The target was a bacterial DUF503 domain-containing protein.

Target sequence: MVVVGAVKIELYIHGAQGLKEKRSVVKRVLNRLRENFPVSAAEVEDMDLHQKAVIACALVTNDKSHANSVLDKLVDYLVGTGLCEVGRASIELINL

Starting nanobody, numbered sequentially along the chain: QVQLVESGGGLVQPGRSLRLSCAASGYDIKDYIMAWYRQAPGKQRELVASISLLGGTKYADSVKGRFTISRDNGKNTVYLQMNSLKPEDTAVYYCNVINPGYWGQGTQVTVSS

The predicted pose of the binder on its target:
């Protein structure tokens, strides 16, 4: 059984004064997530907005419970960093 | 328009229980980390409990073992079961997303002989 776990997360960077500053914060977020969780991560939507970004993270496993646990903890971790405001987040599991 | 309505507060004696409810409309709580906060007279508002997207819970030390946060995504509702209530739990209780930008009216809980 092959499971792909994915989460899409809205980020708000209220203090960003331009696109360059927003992207710097997003890069820090993505690096922190890759360093602490076994995921691939990228910015996927709202790339031209100065104070909003949408990122996604994904992992491959054979265990649905593991995928859920990693992604749930990932969102909690991100909130705890205080790097930006975390808005809507949604976890989805896909069987291949 | 997003709206969160807290209910279930009241006056109870020490040692008794209350169950608070928070009904949400205008968005799906399933996509948010939800929390209960409280503010007692003369004190800063504090986080009481939070519940992650998939049901993981965290509690303030002062309520751990006595309070239980839960969510029913199907009813778009968050709950706080408060057992073994103490006078120190007297406060206005607020339901919200984690780290909110605004606050509603909340629901008053008073624990007194």
């Amino acid at each position: 059984m092959v499971v792909v776990g994915a989460v899409k997360i809205e980020l708000y960077i209220h203090g960003a004064q331009g696109l360059k500053e927003k992207r710097s914060v997003v890069k820090r977020v993505l690096n922190r997530l890759r360093e602490n969780f076994p995921v691939s991560a990228a910015e996927v939507e709202d790339m031209d907005l100065h104070q909003k970004a949408v990122i996604a993270c994904a992992l491959v496993t054979n265990d649905k419970s593991h995928a859920n646990s990693v992604l749930d903890k990932l969102v909690d971790y991100l909130v705890g960093t205080g790097l930006c405001e975390v808005g809507r987040a949604s976890i989805e599991l896909i069987n291949l | 328009q997003v709206q969160l309505v807290e209910s279930g507060g009241g006056l109870v004696q020490p040692g008794r229980s209350l169950r608070l409810s928070c009904a949400a409309s205008g968005y799906d709580i399933k996509d948010y980390i939800m929390a209960w906060y409280r503010q007692a007279p003369g004190k800063q508002r504090e986080l009481v409990a939070s519940i992650s997207l998939l049901g993981g819970t965290k509690y303030a030390d002062s309520v751990k073992g006595r309070f239980t946060i839960s969510r029913d995504n199907g009813k778009n509702t968050v709950y706080l079961q408060m057992n073994s209530l103490k006078p120190e739990d007297t406060a206005v209780y607020y339901c919200n997303v984690i780290n909110p930008g605004y606050w509603g009216q909340g629901t008053q809980v008073t624990v007194s002989s």

All structures and effects on binding here are a prediction model's presumably reasonable guesses, not measurements.

## D31G, L53R and G55S

The first variant combined D31G in CDR1 with L53R and G55S in CDR2, and was a far poorer predicted binder than the starting design. Binder D31 had rested against target R88 and shared a backbone hydrogen bond with A89. Binder L53 had covered target V75, A89 and I91, while G55 had no steady partner. The variant could not be placed reliably. A charge on that hydrophobic patch was a plausible cause, though the substitutions were not separated.

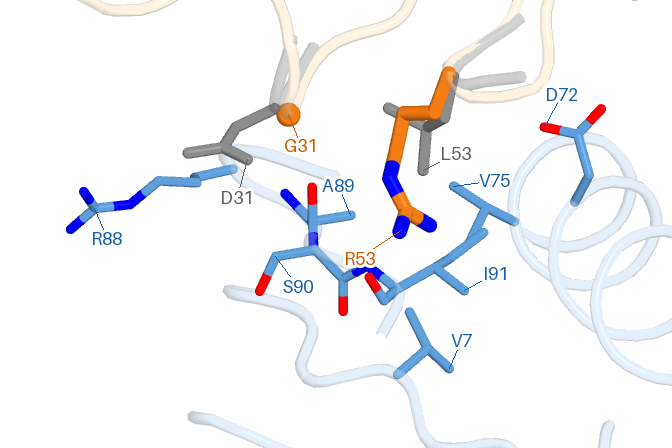
L53R and D31G overlaid on the earlier pose near target V75, R88, A89 and I91, with old side chains gray, new ones orange and target residues blue. Dashes in these pictures mark polar contacts in a single prediction; a bond that most other predictions lack is treated as absent in the text.

## S52E

With S52E in CDR2, computed binding went down sharply. The binder's serine had hydrogen-bonded to D72 on the target helix, and no dependable pose remained. Glutamate probably removed a hydrogen-bond donor and set one negative charge against another.

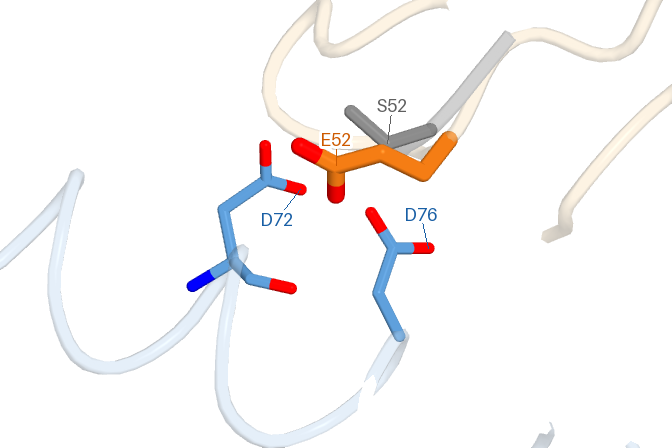
S52E overlaid on the earlier pose beside target D72 and D76.

## L54N, G55E and I98F

Together, L54N and G55E in CDR2 and I98F in CDR3 were computed to be strongly unfavorable. Binder L54 had lain against target N68, D72 and I91, and binder I98 against target V79. The new arrangement was uncertain. Lost hydrophobic contact, an acid near target D72 or crowding by phenylalanine could each have contributed.

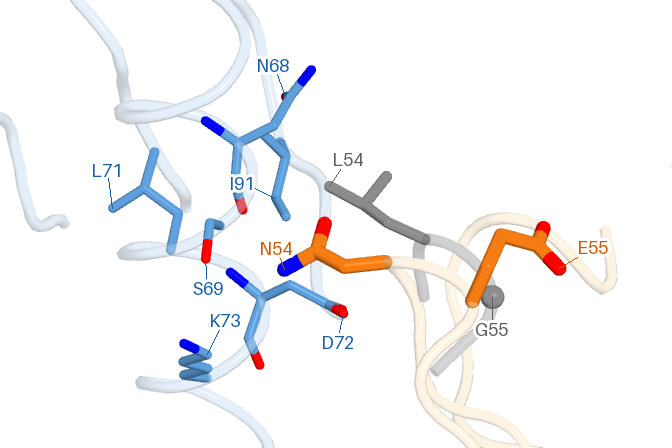
L54N and G55E overlaid on the earlier pose near target N68, D72 and I91.

## L54W

L54W alone gave a much poorer predicted binder. Leucine had fitted between the target helix and strand residue I91, with its backbone hydrogen-bonded to target D72. Tryptophan yielded no convincing pose, suggesting that its double ring was too large for the space.

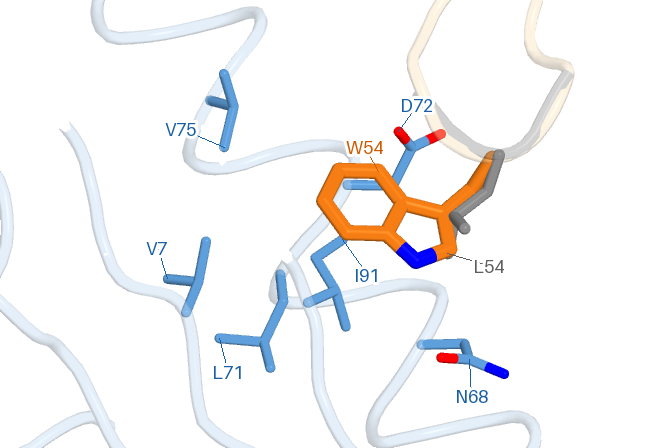
L54W overlaid on the earlier pose among target N68, D72 and I91.

## D31E, L53E and G55N

Computed binding fell steeply with D31E, L53E and G55N. The variant had no reliable placement, so its contacts could not be read. Replacing binder L53 with glutamate was a likely liability, since burying a carboxylate against target V75, A89 and I91 would strip it of water without supplying a partner.

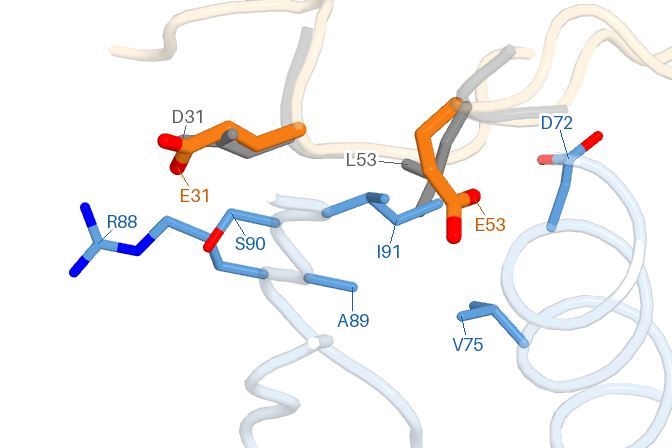
L53E and D31E overlaid on the earlier pose near target V75, R88, A89 and I91.

## D31F

D31F in CDR1 produced a better predicted binder and became the working design. Phenylalanine kept the backbone hydrogen bond to target A89 and extended the packing from R88 alone to R88, A89 and S90. The broad ring presumably covered this strand better than the short aspartate. Elsewhere, binder I33 gained contact with target V79, and binder K58 formed a salt bridge with target D76.

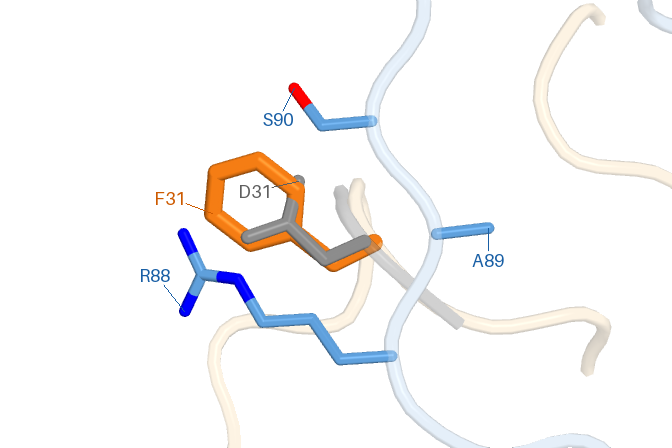
D31F beside target R88, A89 and S90.

## Y32F, G56R and K58V

Adding Y32F, G56R and K58V to the working design was computed to be highly unfavorable. Binder Y32 had leaned on target G87 and R88, while binder G56 had only grazed D72. The substitutions removed the tyrosine hydroxyl and the lysine that paired with target D76, and added a long side chain to CDR2. With no trustworthy pose, the loss could not be assigned to any one of them.

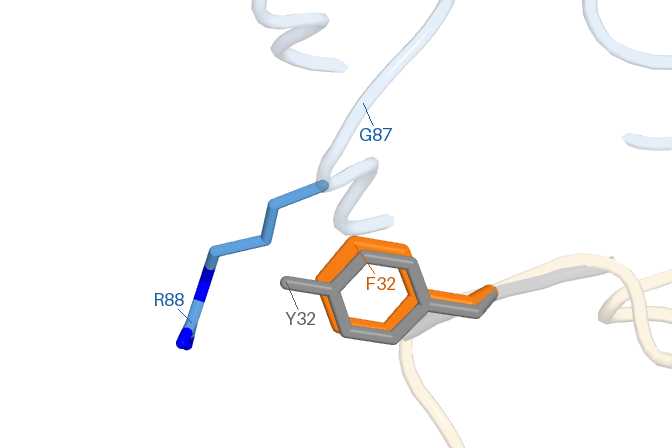
Y32F overlaid on the earlier pose beside target G87 and R88.

## I33V

Computed binding went down with I33V in CDR1. Isoleucine had reached both V75 and V79 on the target helix, whereas valine, one carbon smaller, reached only V79. New packing between binder K58 and target D76 apparently did not make up for the lost hydrophobic contact.

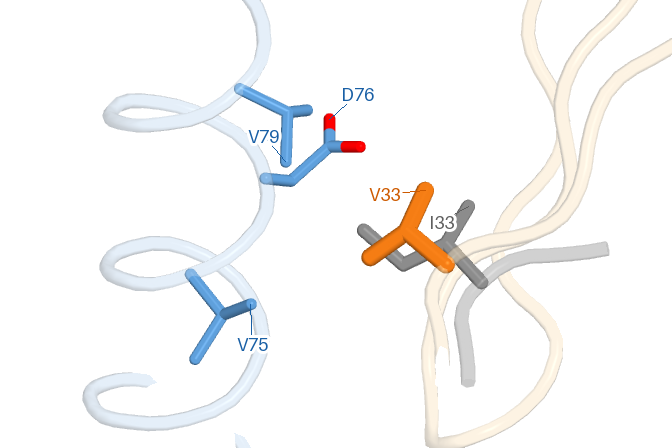
I33V facing target V75, D76 and V79.

## L54F

The L54F variant was a far poorer predicted binder. Phenylalanine retained the contacts with target N68, D72 and I91, including the backbone hydrogen bond, although binder I33 lost touch with target V79. These contacts did little to explain so large a drop. Taken with L54W, it suggested that aromatic rings fitted poorly here.

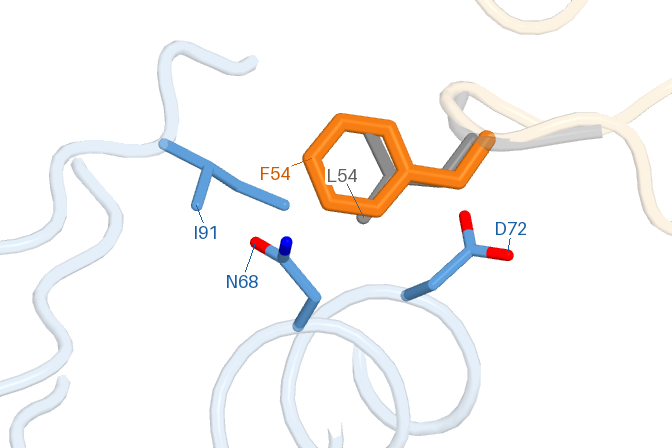
L54F among target N68, D72 and I91.

## P100N

P100N in CDR3 left computed binding about the same and was not kept. Proline had made no consistent contact, and asparagine merely brushed target E85, as might be expected at the edge of an interface.

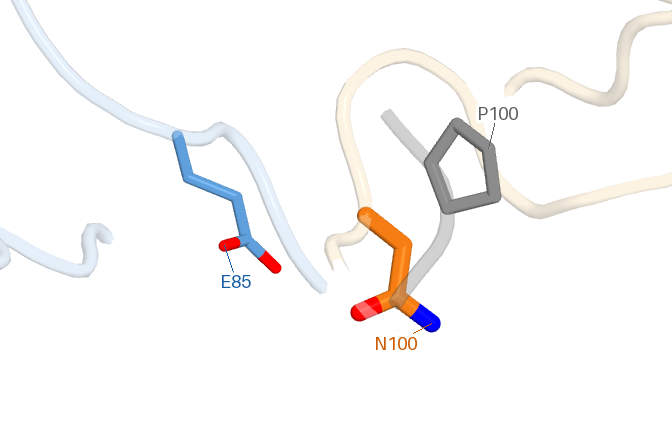
P100N near target E85.

## F31E, S52R and L54H

The combination of F31E, S52R and L54H sent computed binding far down. It replaced three of the binder's contact residues at once: the ring on the target strand, the serine bonded to target D72 and the leucine beside target I91. No reliable pose emerged to show which mattered most.

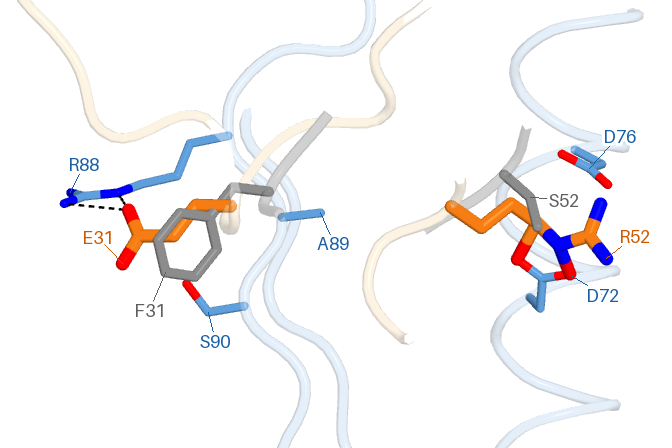
F31E and S52R with target D72, D76, R88, A89 and S90.

## S52N

S52N was computed to be very unfavorable. Asparagine can donate a hydrogen bond, as the binder's serine had to target D72, yet the variant found no settled position. Alongside S52E, this implied that the site depended on serine's small size or exact geometry.

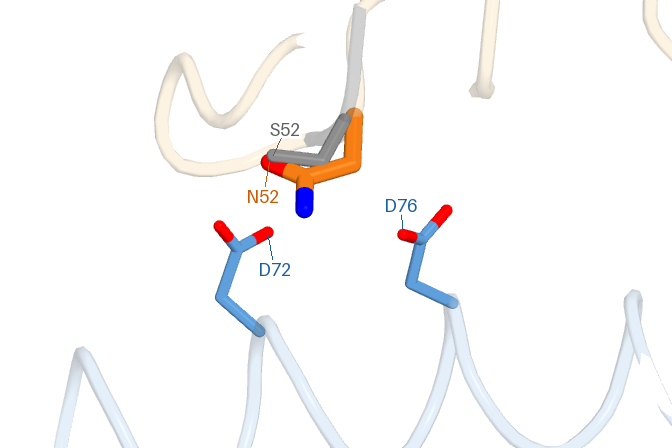
S52N overlaid on the earlier pose beside target D72 and D76.

## L53I

With L53I, predicted binding was essentially unchanged, and the working design kept leucine. Isoleucine held the backbone hydrogen bond to target D72 and the contact with I91, but not those with V75 and A89. Binder K58 also lost its salt bridge. The contacts did not explain why this cost so little, though keeping an aliphatic side chain of the same size may have sufficed.

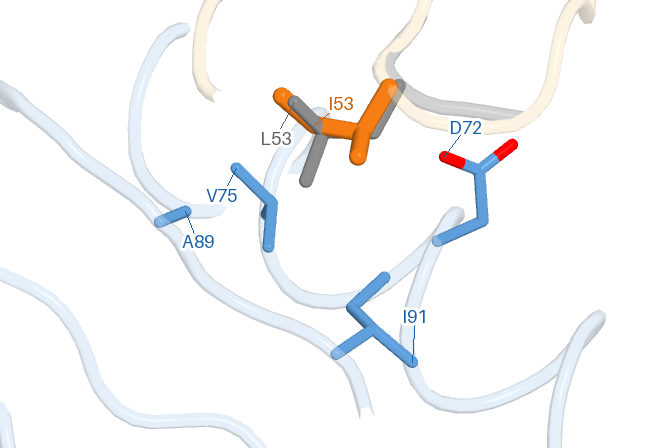
L53I near target D72, V75, A89 and I91.

## F31Y

F31Y was computed to be roughly neutral and was not carried forward. Tyrosine still lay on target R88 and S90 and kept the backbone bond to A89. Packing against A89 was lost, as was binder I33's contact with target V79. Either aromatic ring seemed able to cover the strand adequately.

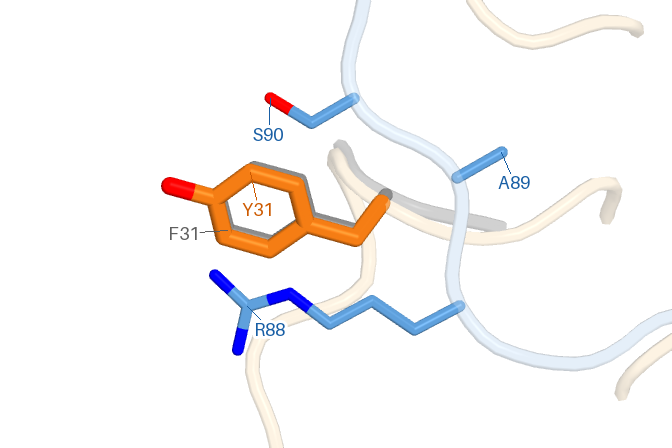
F31Y beside target R88, A89 and S90.

## D28E, G56R and P100N

With D28E, G56R and P100N, computed binding went up, and all three entered the working design. Where glycine had scarcely reached target D72, binder R56 formed salt bridges with both D72 and D76 and rested against K73. Binder K58 gave up its bridge to target D76, and binder I33 its contact with V79.

Arginine was the likeliest source of the gain, as its positive group could span two acids one helical turn apart. Binder E28 and N100 had no steady contacts, and P100N alone had been neutral, but G56R was never tested alone. Its earlier appearance with Y32F and K58V showed that it did not guarantee a gain.

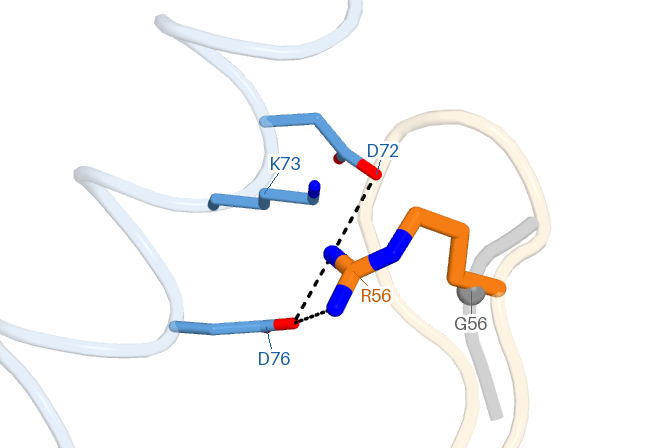
G56R beside target D72, K73 and D76.

## I33K

I33K made the new working design a much poorer predicted binder. Isoleucine had contacted target V75 and D76, whereas lysine formed a salt bridge with D76 and lost V75. As with I33V, the drop accompanied the loss of V75, suggesting that this hydrophobic contact was worth more than another charge pair.

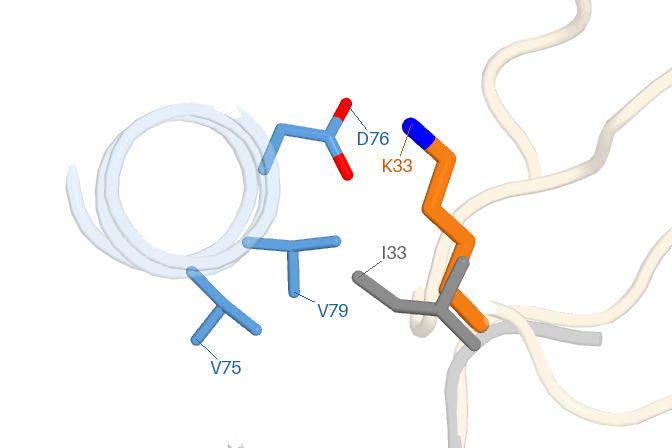
I33K facing target V75, D76 and V79.

## F31M, L53P and R56N

F31M, L53P and R56N together lowered computed binding greatly, leaving no dependable pose. The binder lost its ring at position 31 and the charge that had paired with target D72 and D76. Proline also lacks an amide hydrogen and may have broken the backbone bond from binder position 53 to target D72. The individual costs could not be separated.

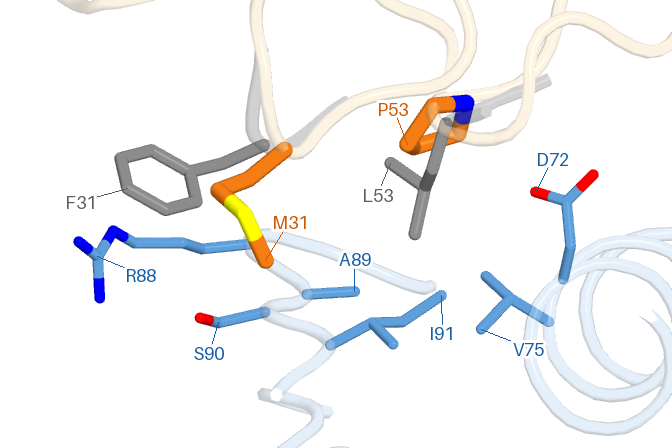
F31M and L53P overlaid on the earlier pose near target D72, V75, R88 and I91.

## F31M

On its own, F31M was computed to be unfavorable. Methionine preserved the contact with target R88 and the backbone bond to A89, but no longer packed against A89 or S90. A flexible hydrophobic chain appeared to be an incomplete replacement for a flat ring.

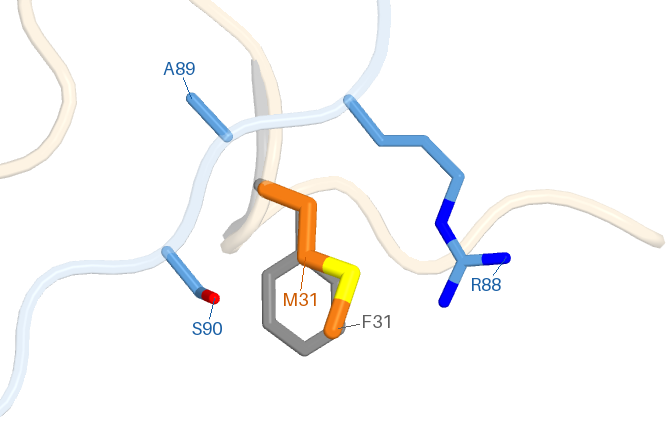
F31M beside target R88, A89 and S90.

## Final design

The best design carried D28E, D31F, G56R and P100N. It was a far better predicted binder than the starting nanobody, with a confidently modelled interface.

Final sequence: QVQLVESGGGLVQPGRSLRLSCAASGYEIKFYIMAWYRQAPGKQRELVASISLLGRTKYADSVKGRFTISRDNGKNTVYLQMNSLKPEDTAVYYCNVINNGYWGQGTQVTVSS

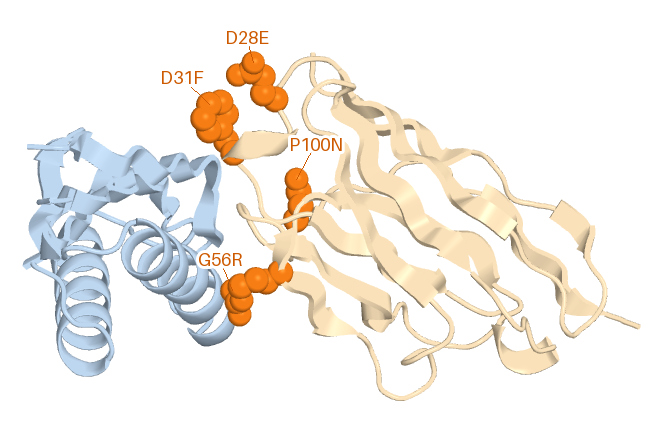
The final complex, with the target pale blue, the binder pale orange and side chains that differ from the start as orange spheres.

## What the predictions favored

Along the target strand, the predictions favored an aromatic ring at binder position 31, either phenylalanine or tyrosine, lying over target R88 and S90 with a backbone hydrogen bond to A89. At the acidic face of the helix, they favored the binder's small S52 and the backbones of positions 53 and 54 bonding to target D72, probably helped by binder R56 bridging D72 and D76.

The hydrophobic contacts suited aliphatic binder residues: isoleucine at 33 against target V75, and leucine or isoleucine at 53 and leucine at 54 against target I91. Binder Y32 on target G87 and R88, and binder I98 on target V79, completed the interface, though neither was varied alone.

Single substitutions argued against enlarging binder S52, placing an aromatic ring at 54, shortening or charging 33, and exchanging the ring at 31 for methionine. Charged residues or proline at 53 also looked unfavorable in the predictions, but were seen only alongside other substitutions.